Antibody Fv design against a Thermomonas MoaD/ThiS family protein

The target was a Thermomonas protein of the MoaD/ThiS family of small sulfur carriers. The binding site lay mostly on loops and neighbouring strands, including the C-terminal tail.

Target sequence: MNITLQLFGRFRDFADAPELHLELPGVTTTAEFRAGFEAWARAHWPDAAIALLQASAIATDTTLLHPRTPLPADGRLALLPPVSGG

Starting Fv: VH: EVQLVESGGGLVQPGGSLRLSCAASGFDIEIFVMHWVRQAPGKGLEWVASIMPLWDETSYADSVKGRFTISADTSKNTAYLQMNSLRAEDTAVYYCARGKRRYEDDDDGGLVFDYWGQGTLVTVSS VL: DIQMTQSPSSLSASVGDRVTITCRASQSISDYLAWYQQKPGKAPKLLIYSASSLQSGVPSRFSGSRSGTDFTLTISSLQPEDFATYYCQQYRSGTTFGQGTKVEIK

Numbering is sequential along each chain. Binder residues are marked VH or VL, and unmarked residues belong to the target. None of these binders was made or assayed; all structures and binding outcomes are predictions.

In the starting design, CDR-H1 lay along Thr62, Thr63 and Leu64, while CDR-H2 covered Pro81 to Val83. From CDR-H3, VH Arg101 reached Phe8, Thr60, Asp61 and Leu80, and the backbone of VH Tyr103 hydrogen-bonded to Arg12. Each candidate was built on the current lead, the best design up to that point, and compared with it.

1. VH E57R with R101T gave a much poorer predicted binder. VH Glu57 had rested against Val83, while VH Arg101 had lain against Phe8 and Leu80 and hydrogen-bonded to the backbone of Thr60 and Asp61. The candidate could not be placed reliably. Threonine probably lacked arginine's reach, although either substitution could have contributed.

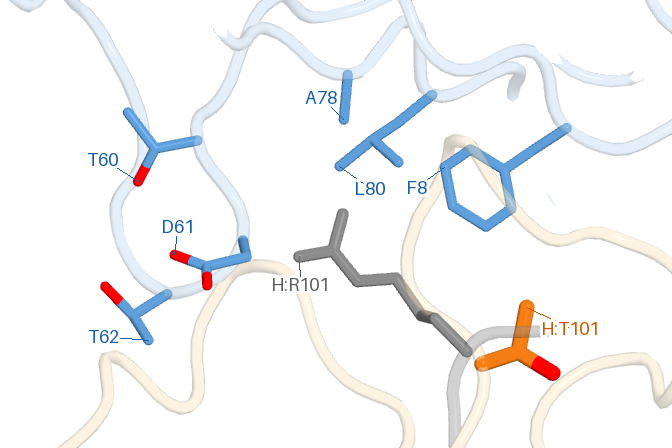
VH R101T overlaid on the earlier pose near Phe8, Thr60, Asp61 and Leu80, with the old side chain gray, the new one orange and target residues blue. The close-ups each come from a single predicted structure, whose polar contacts are dashed; a bond that most other predictions lack is treated as absent in the text.

2. VH D106S left predicted binding essentially unchanged. The aspartate had only grazed Gly9 and Arg12, and the serine formed a main-chain hydrogen bond with the Gly9 backbone. That bond brought no evident benefit, and the substitution was not kept.

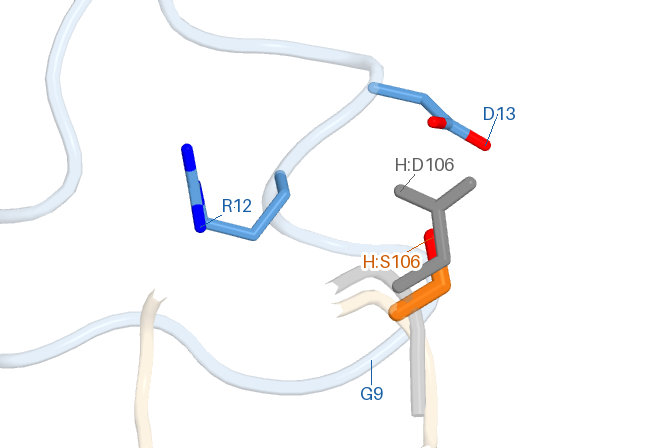
VH D106S beside Gly9, Arg12 and Asp13.

3. With VH D108Y, predicted affinity increased. The aspartate had made no stable contact, whereas tyrosine settled against Phe8, Leu80, Pro81 and Val83 and hydrogen-bonded to the Pro81 backbone. An aromatic ring likely suited this hydrophobic patch better than a short, charged group. This candidate became the current lead.

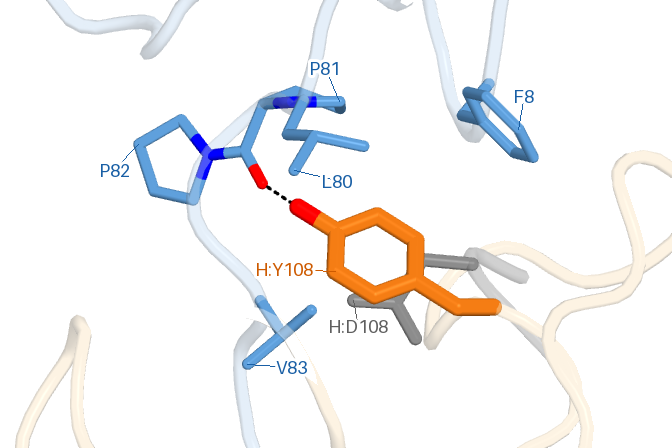
VH D108Y with Phe8, Leu80, Pro81 and Val83.

4. The VH L54V candidate was predicted to bind much more weakly. Leucine had brushed Ala57 and Leu64; the shorter valine kept only the light touch on Ala57, and VH Trp55 lost its packing against Val83. Valine's branching near the backbone may have disturbed CDR-H2, but these small changes do not fully explain so large a drop.

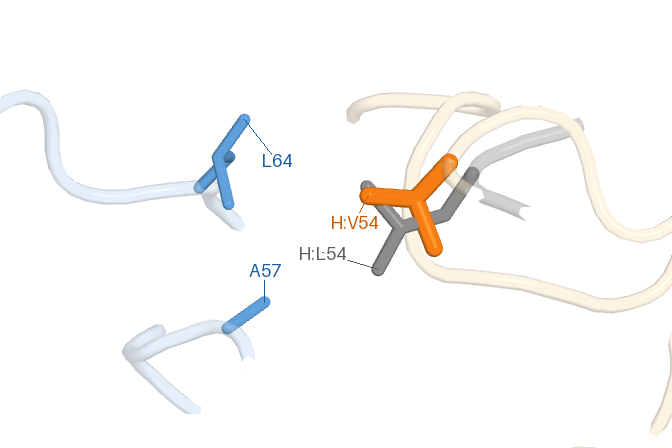
VH L54V beside Ala57 and Leu64.

5. Predicted binding was weaker with VH Y108P. Proline still met Val83 but gave up the tyrosine's contacts with Phe8, Leu80 and Pro81, including the hydrogen bond. Its small ring presumably covered too little of the patch.

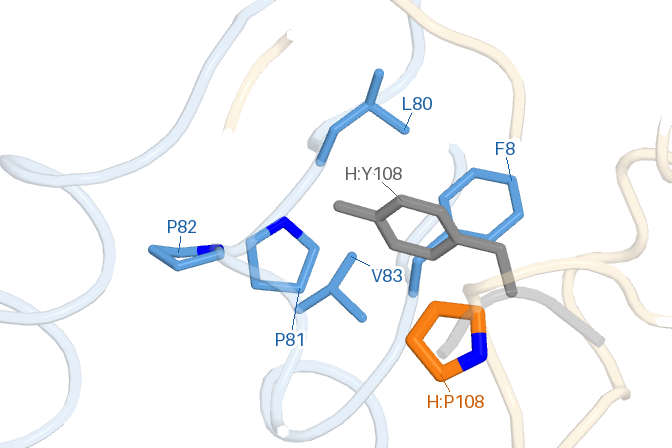
VH Y108P with Phe8, Leu80, Pro81 and Val83.

6. VH F32G decreased predicted affinity sharply. The phenylalanine had only skimmed Asp61 and Thr62, yet the candidate had no dependable binding position, so direct contacts explain little. Exchanging a large ring for flexible glycine may have removed internal support for CDR-H1.

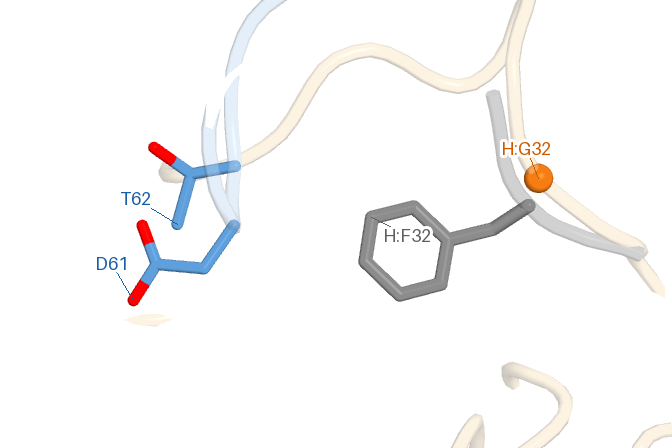
VH F32G overlaid on the earlier pose near Asp61 and Thr62.

7. VH F27Y together with Y103L made a better predicted binder. VH Tyr27 pressed against Thr62, which the phenylalanine in the current lead had only grazed. VH Leu103 retained contact with Phe8 and Pro18, kept its backbone hydrogen bond to Arg12, and added Gln6 and Glu19. Elsewhere, VH Phe32 closed onto Asp61, while VH Glu57 and VH Asp106 gained hydrogen bonds to the backbones of Gly85 and Gly9, respectively. The fit seemed to improve broadly, and neither substitution can be credited alone. Both were carried forward.

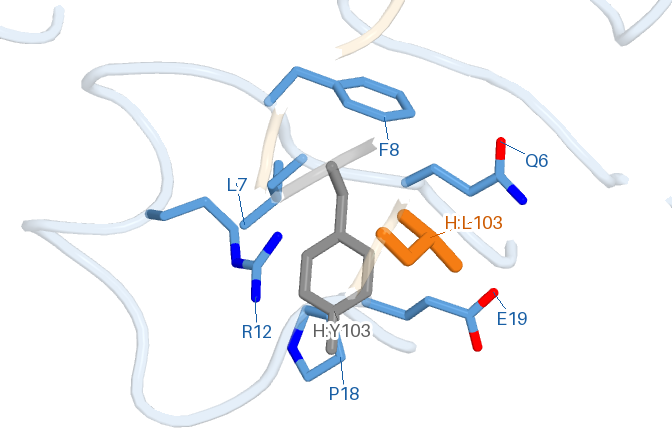
VH Y103L among Gln6, Phe8, Arg12, Pro18 and Glu19.

8. With VH R101Q, predicted binding was far weaker. Arginine had stretched across Phe8 and Leu80 and hydrogen-bonded to the Thr60 backbone; with glutamine, no reliable complex emerged. Glutamine can also donate hydrogen bonds, which suggests that arginine's length or positive charge mattered.

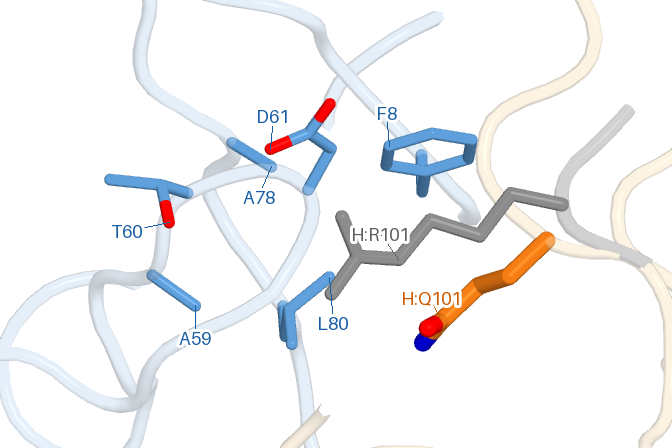
VH R101Q overlaid on the earlier pose near Phe8, Thr60, Asp61 and Leu80.

9. The VH D28Q candidate was predicted to bind more tightly. Like aspartate, glutamine lay against Thr63 and hydrogen-bonded to the backbones of Thr62 and Leu64. The new contact appeared elsewhere, as a salt bridge between VH Arg101 and Asp61. Removing a negative charge near this acidic residue may have helped, though the local contacts did not show why. This candidate became the current lead.

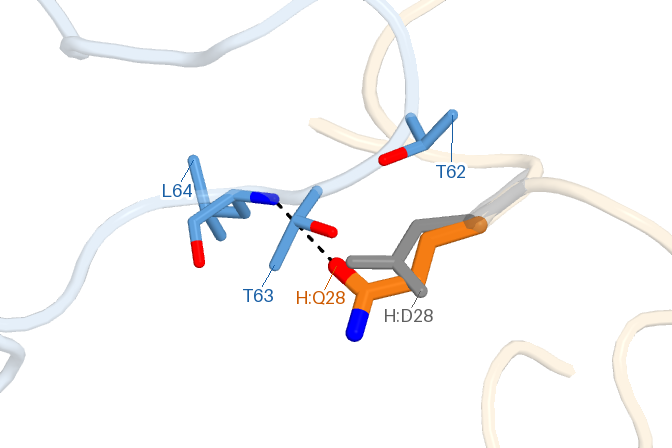
VH D28Q alongside Thr62, Thr63 and Leu64.

10. Combining VH Y27K and L54S greatly decreased predicted affinity. VH Tyr27 had leaned on Thr62, and VH Leu54 by now sat against Leu64. The candidate's position on the target was uncertain. A charged lysine and a small, polar serine plausibly replaced that packing poorly, but their effects could not be separated.

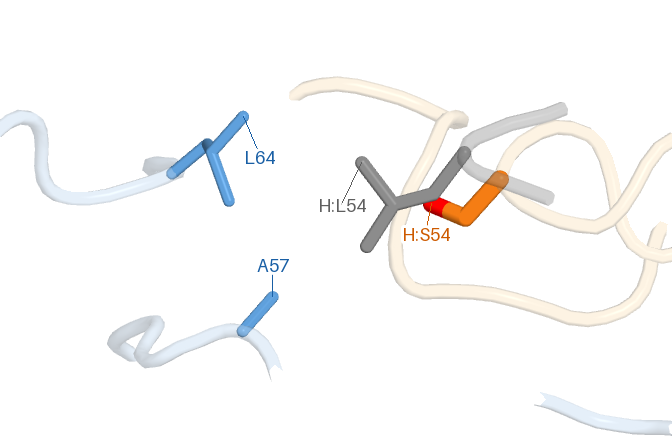
VH L54S overlaid on the earlier pose near Ala57 and Leu64.

11. VH L54V, now made on the current lead, again gave a much poorer predicted binder. Leucine had contacted Leu64, and the valine version could not be positioned with confidence. The repeated result suggested that hydrophobicity alone was insufficient here, and that leucine's length or shape counted.

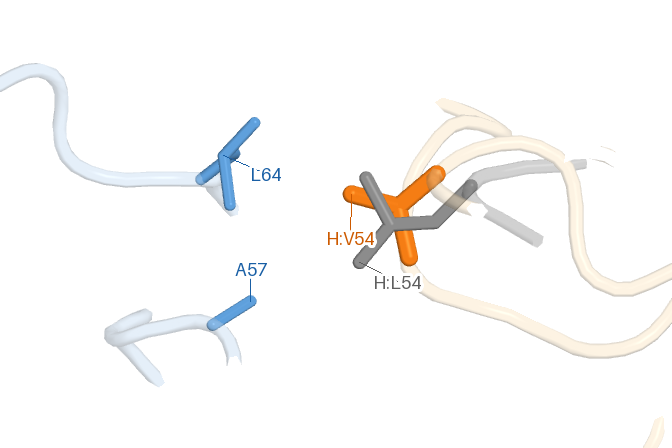
VH L54V with Ala57 and Leu64.

12. Predicted affinity decreased steeply with VH R101S. Arginine had combined contact with Phe8, a hydrogen bond to the Thr60 backbone and the Asp61 salt bridge. No trustworthy arrangement was found with serine, which, like threonine and glutamine before it, probably lacked the reach and charge for this site.

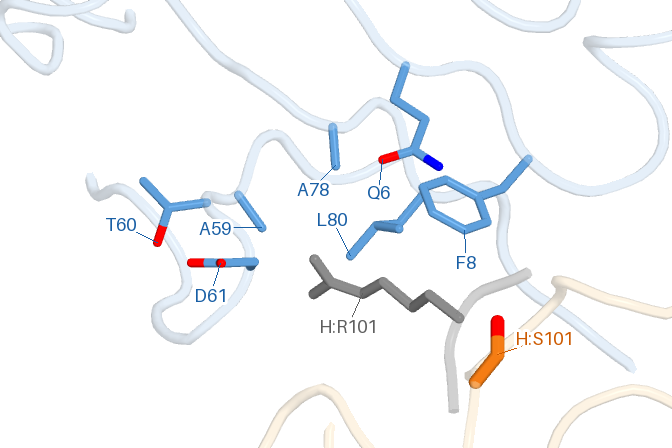
VH R101S near Phe8, Thr60, Asp61 and Leu80.

13. The candidate carrying VH Y27D and E30A was predicted to bind far more weakly. The original side chains had rested on Thr62 and Leu64, respectively, and the new complex was too uncertain to interpret. Both replacements were smaller, and the aspartate may also have been repelled by Asp61, but neither was tried alone.

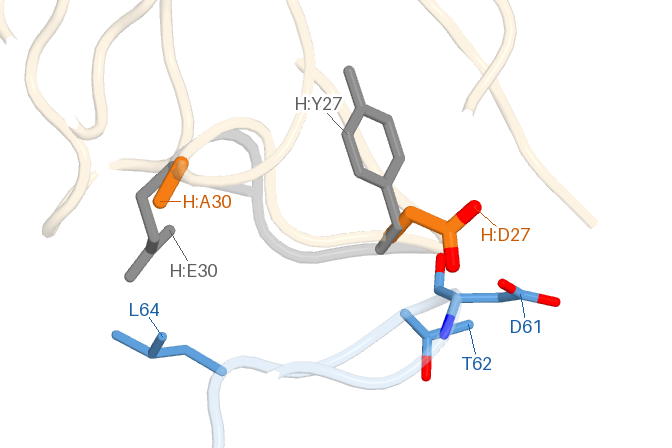
VH Y27D and E30A overlaid on the earlier pose near Asp61, Thr62 and Leu64.

14. VH D105G with Y108E made predicted binding much weaker. VH Gly105 brushed Arg12 just as the aspartate had, but VH Glu108 held none of the tyrosine's contacts. The hydrogen bonds to Gly9 and Gly85 also disappeared, although VH Arg101 regained Leu80. Uncovering the hydrophobic patch seems the likelier cause, though glycine may also have loosened the loop.

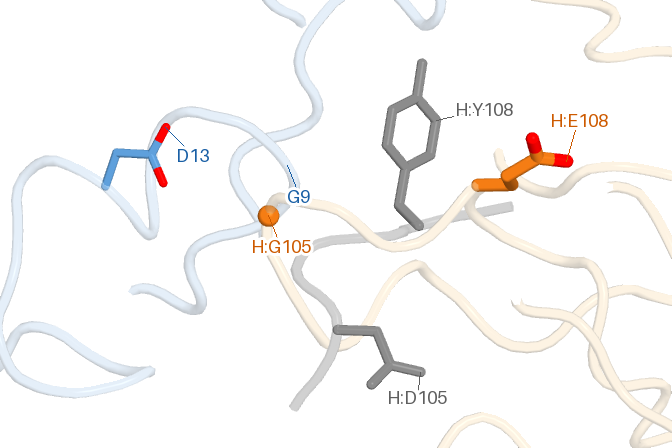
VH Y108E and D105G near Gly9 and Asp13, with the previous binder overlaid on the new pose.

15. VH W55Y plus Y108D produced a far poorer predicted binder. VH Tyr55 stayed against Pro81 and Pro82 and hydrogen-bonded to the backbones of Ala57 and Leu80, but lost the tryptophan's bond to Pro81 and its packing with Ser56, Ala57 and Val83. VH Asp108 made no lasting contact. VH Arg101 traded its salt bridge for contact with Leu80, and the Gly9 and Gly85 bonds were lost. Undoing the gain from candidate 3 probably contributed, leaving the effect of VH W55Y unresolved.

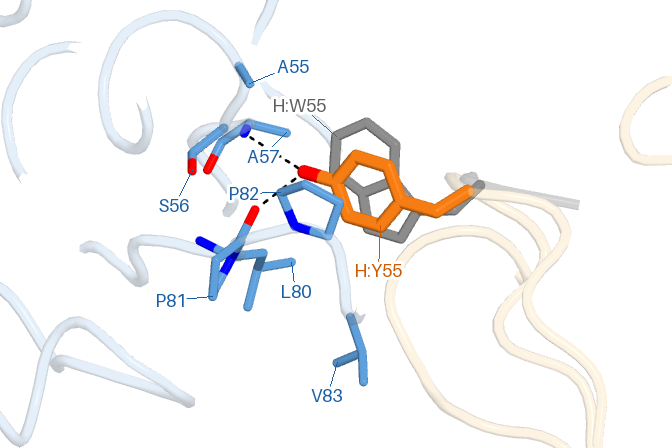
VH W55Y among Ser56, Ala57 and Leu80 to Val83.

The best design overall was candidate 9, which carried VH F27Y, D28Q, Y103L and D108Y with VL unchanged. It was predicted to bind much more tightly than the starting Fv, and its interface was modelled with confidence.

Final Fv: VH: EVQLVESGGGLVQPGGSLRLSCAASGYQIEIFVMHWVRQAPGKGLEWVASIMPLWDETSYADSVKGRFTISADTSKNTAYLQMNSLRAEDTAVYYCARGKRRLEDDDYGGLVFDYWGQGTLVTVSS VL: DIQMTQSPSSLSASVGDRVTITCRASQSISDYLAWYQQKPGKAPKLLIYSASSLQSGVPSRFSGSRSGTDFTLTISSLQPEDFATYYCQQYRSGTTFGQGTKVEIK

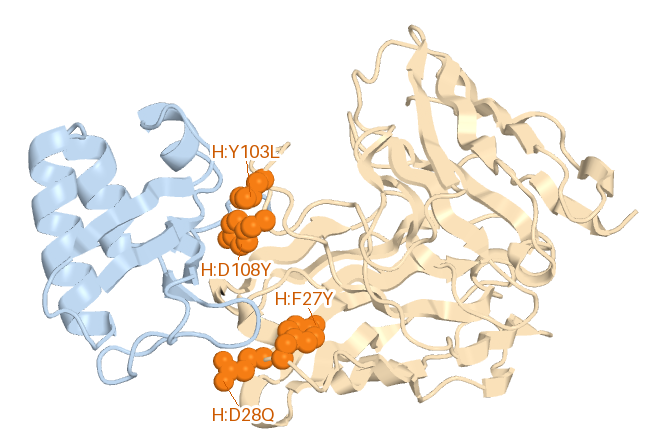
The final complex, with the target pale blue, the binder pale orange and side chains that differ from the start as orange spheres.

The predictions favored an interface carried by the three VH loops. In CDR-H3, they preferred an aromatic VH Tyr108 over the patch formed by Phe8, Leu80, Pro81 and Val83, and a long, positive VH Arg101 reaching Thr60 and Asp61. Along Asp61 to Leu64, they preferred neutral, polar VH Gln28, bulky VH Phe32 and the full length of hydrophobic VH Leu54. VH Tyr27 and VH Leu103 were favored as a pair. VH Ile31 and VH Trp55 supplied broad nonpolar contact, though neither was varied alone.

The predictions argued against proline or acidic residues at VH position 108, shorter neutral side chains at VH 101, smaller ones at VH 54 and glycine at VH 32. Charged residues at VH 27 also fared poorly, but only ever appeared alongside a second substitution.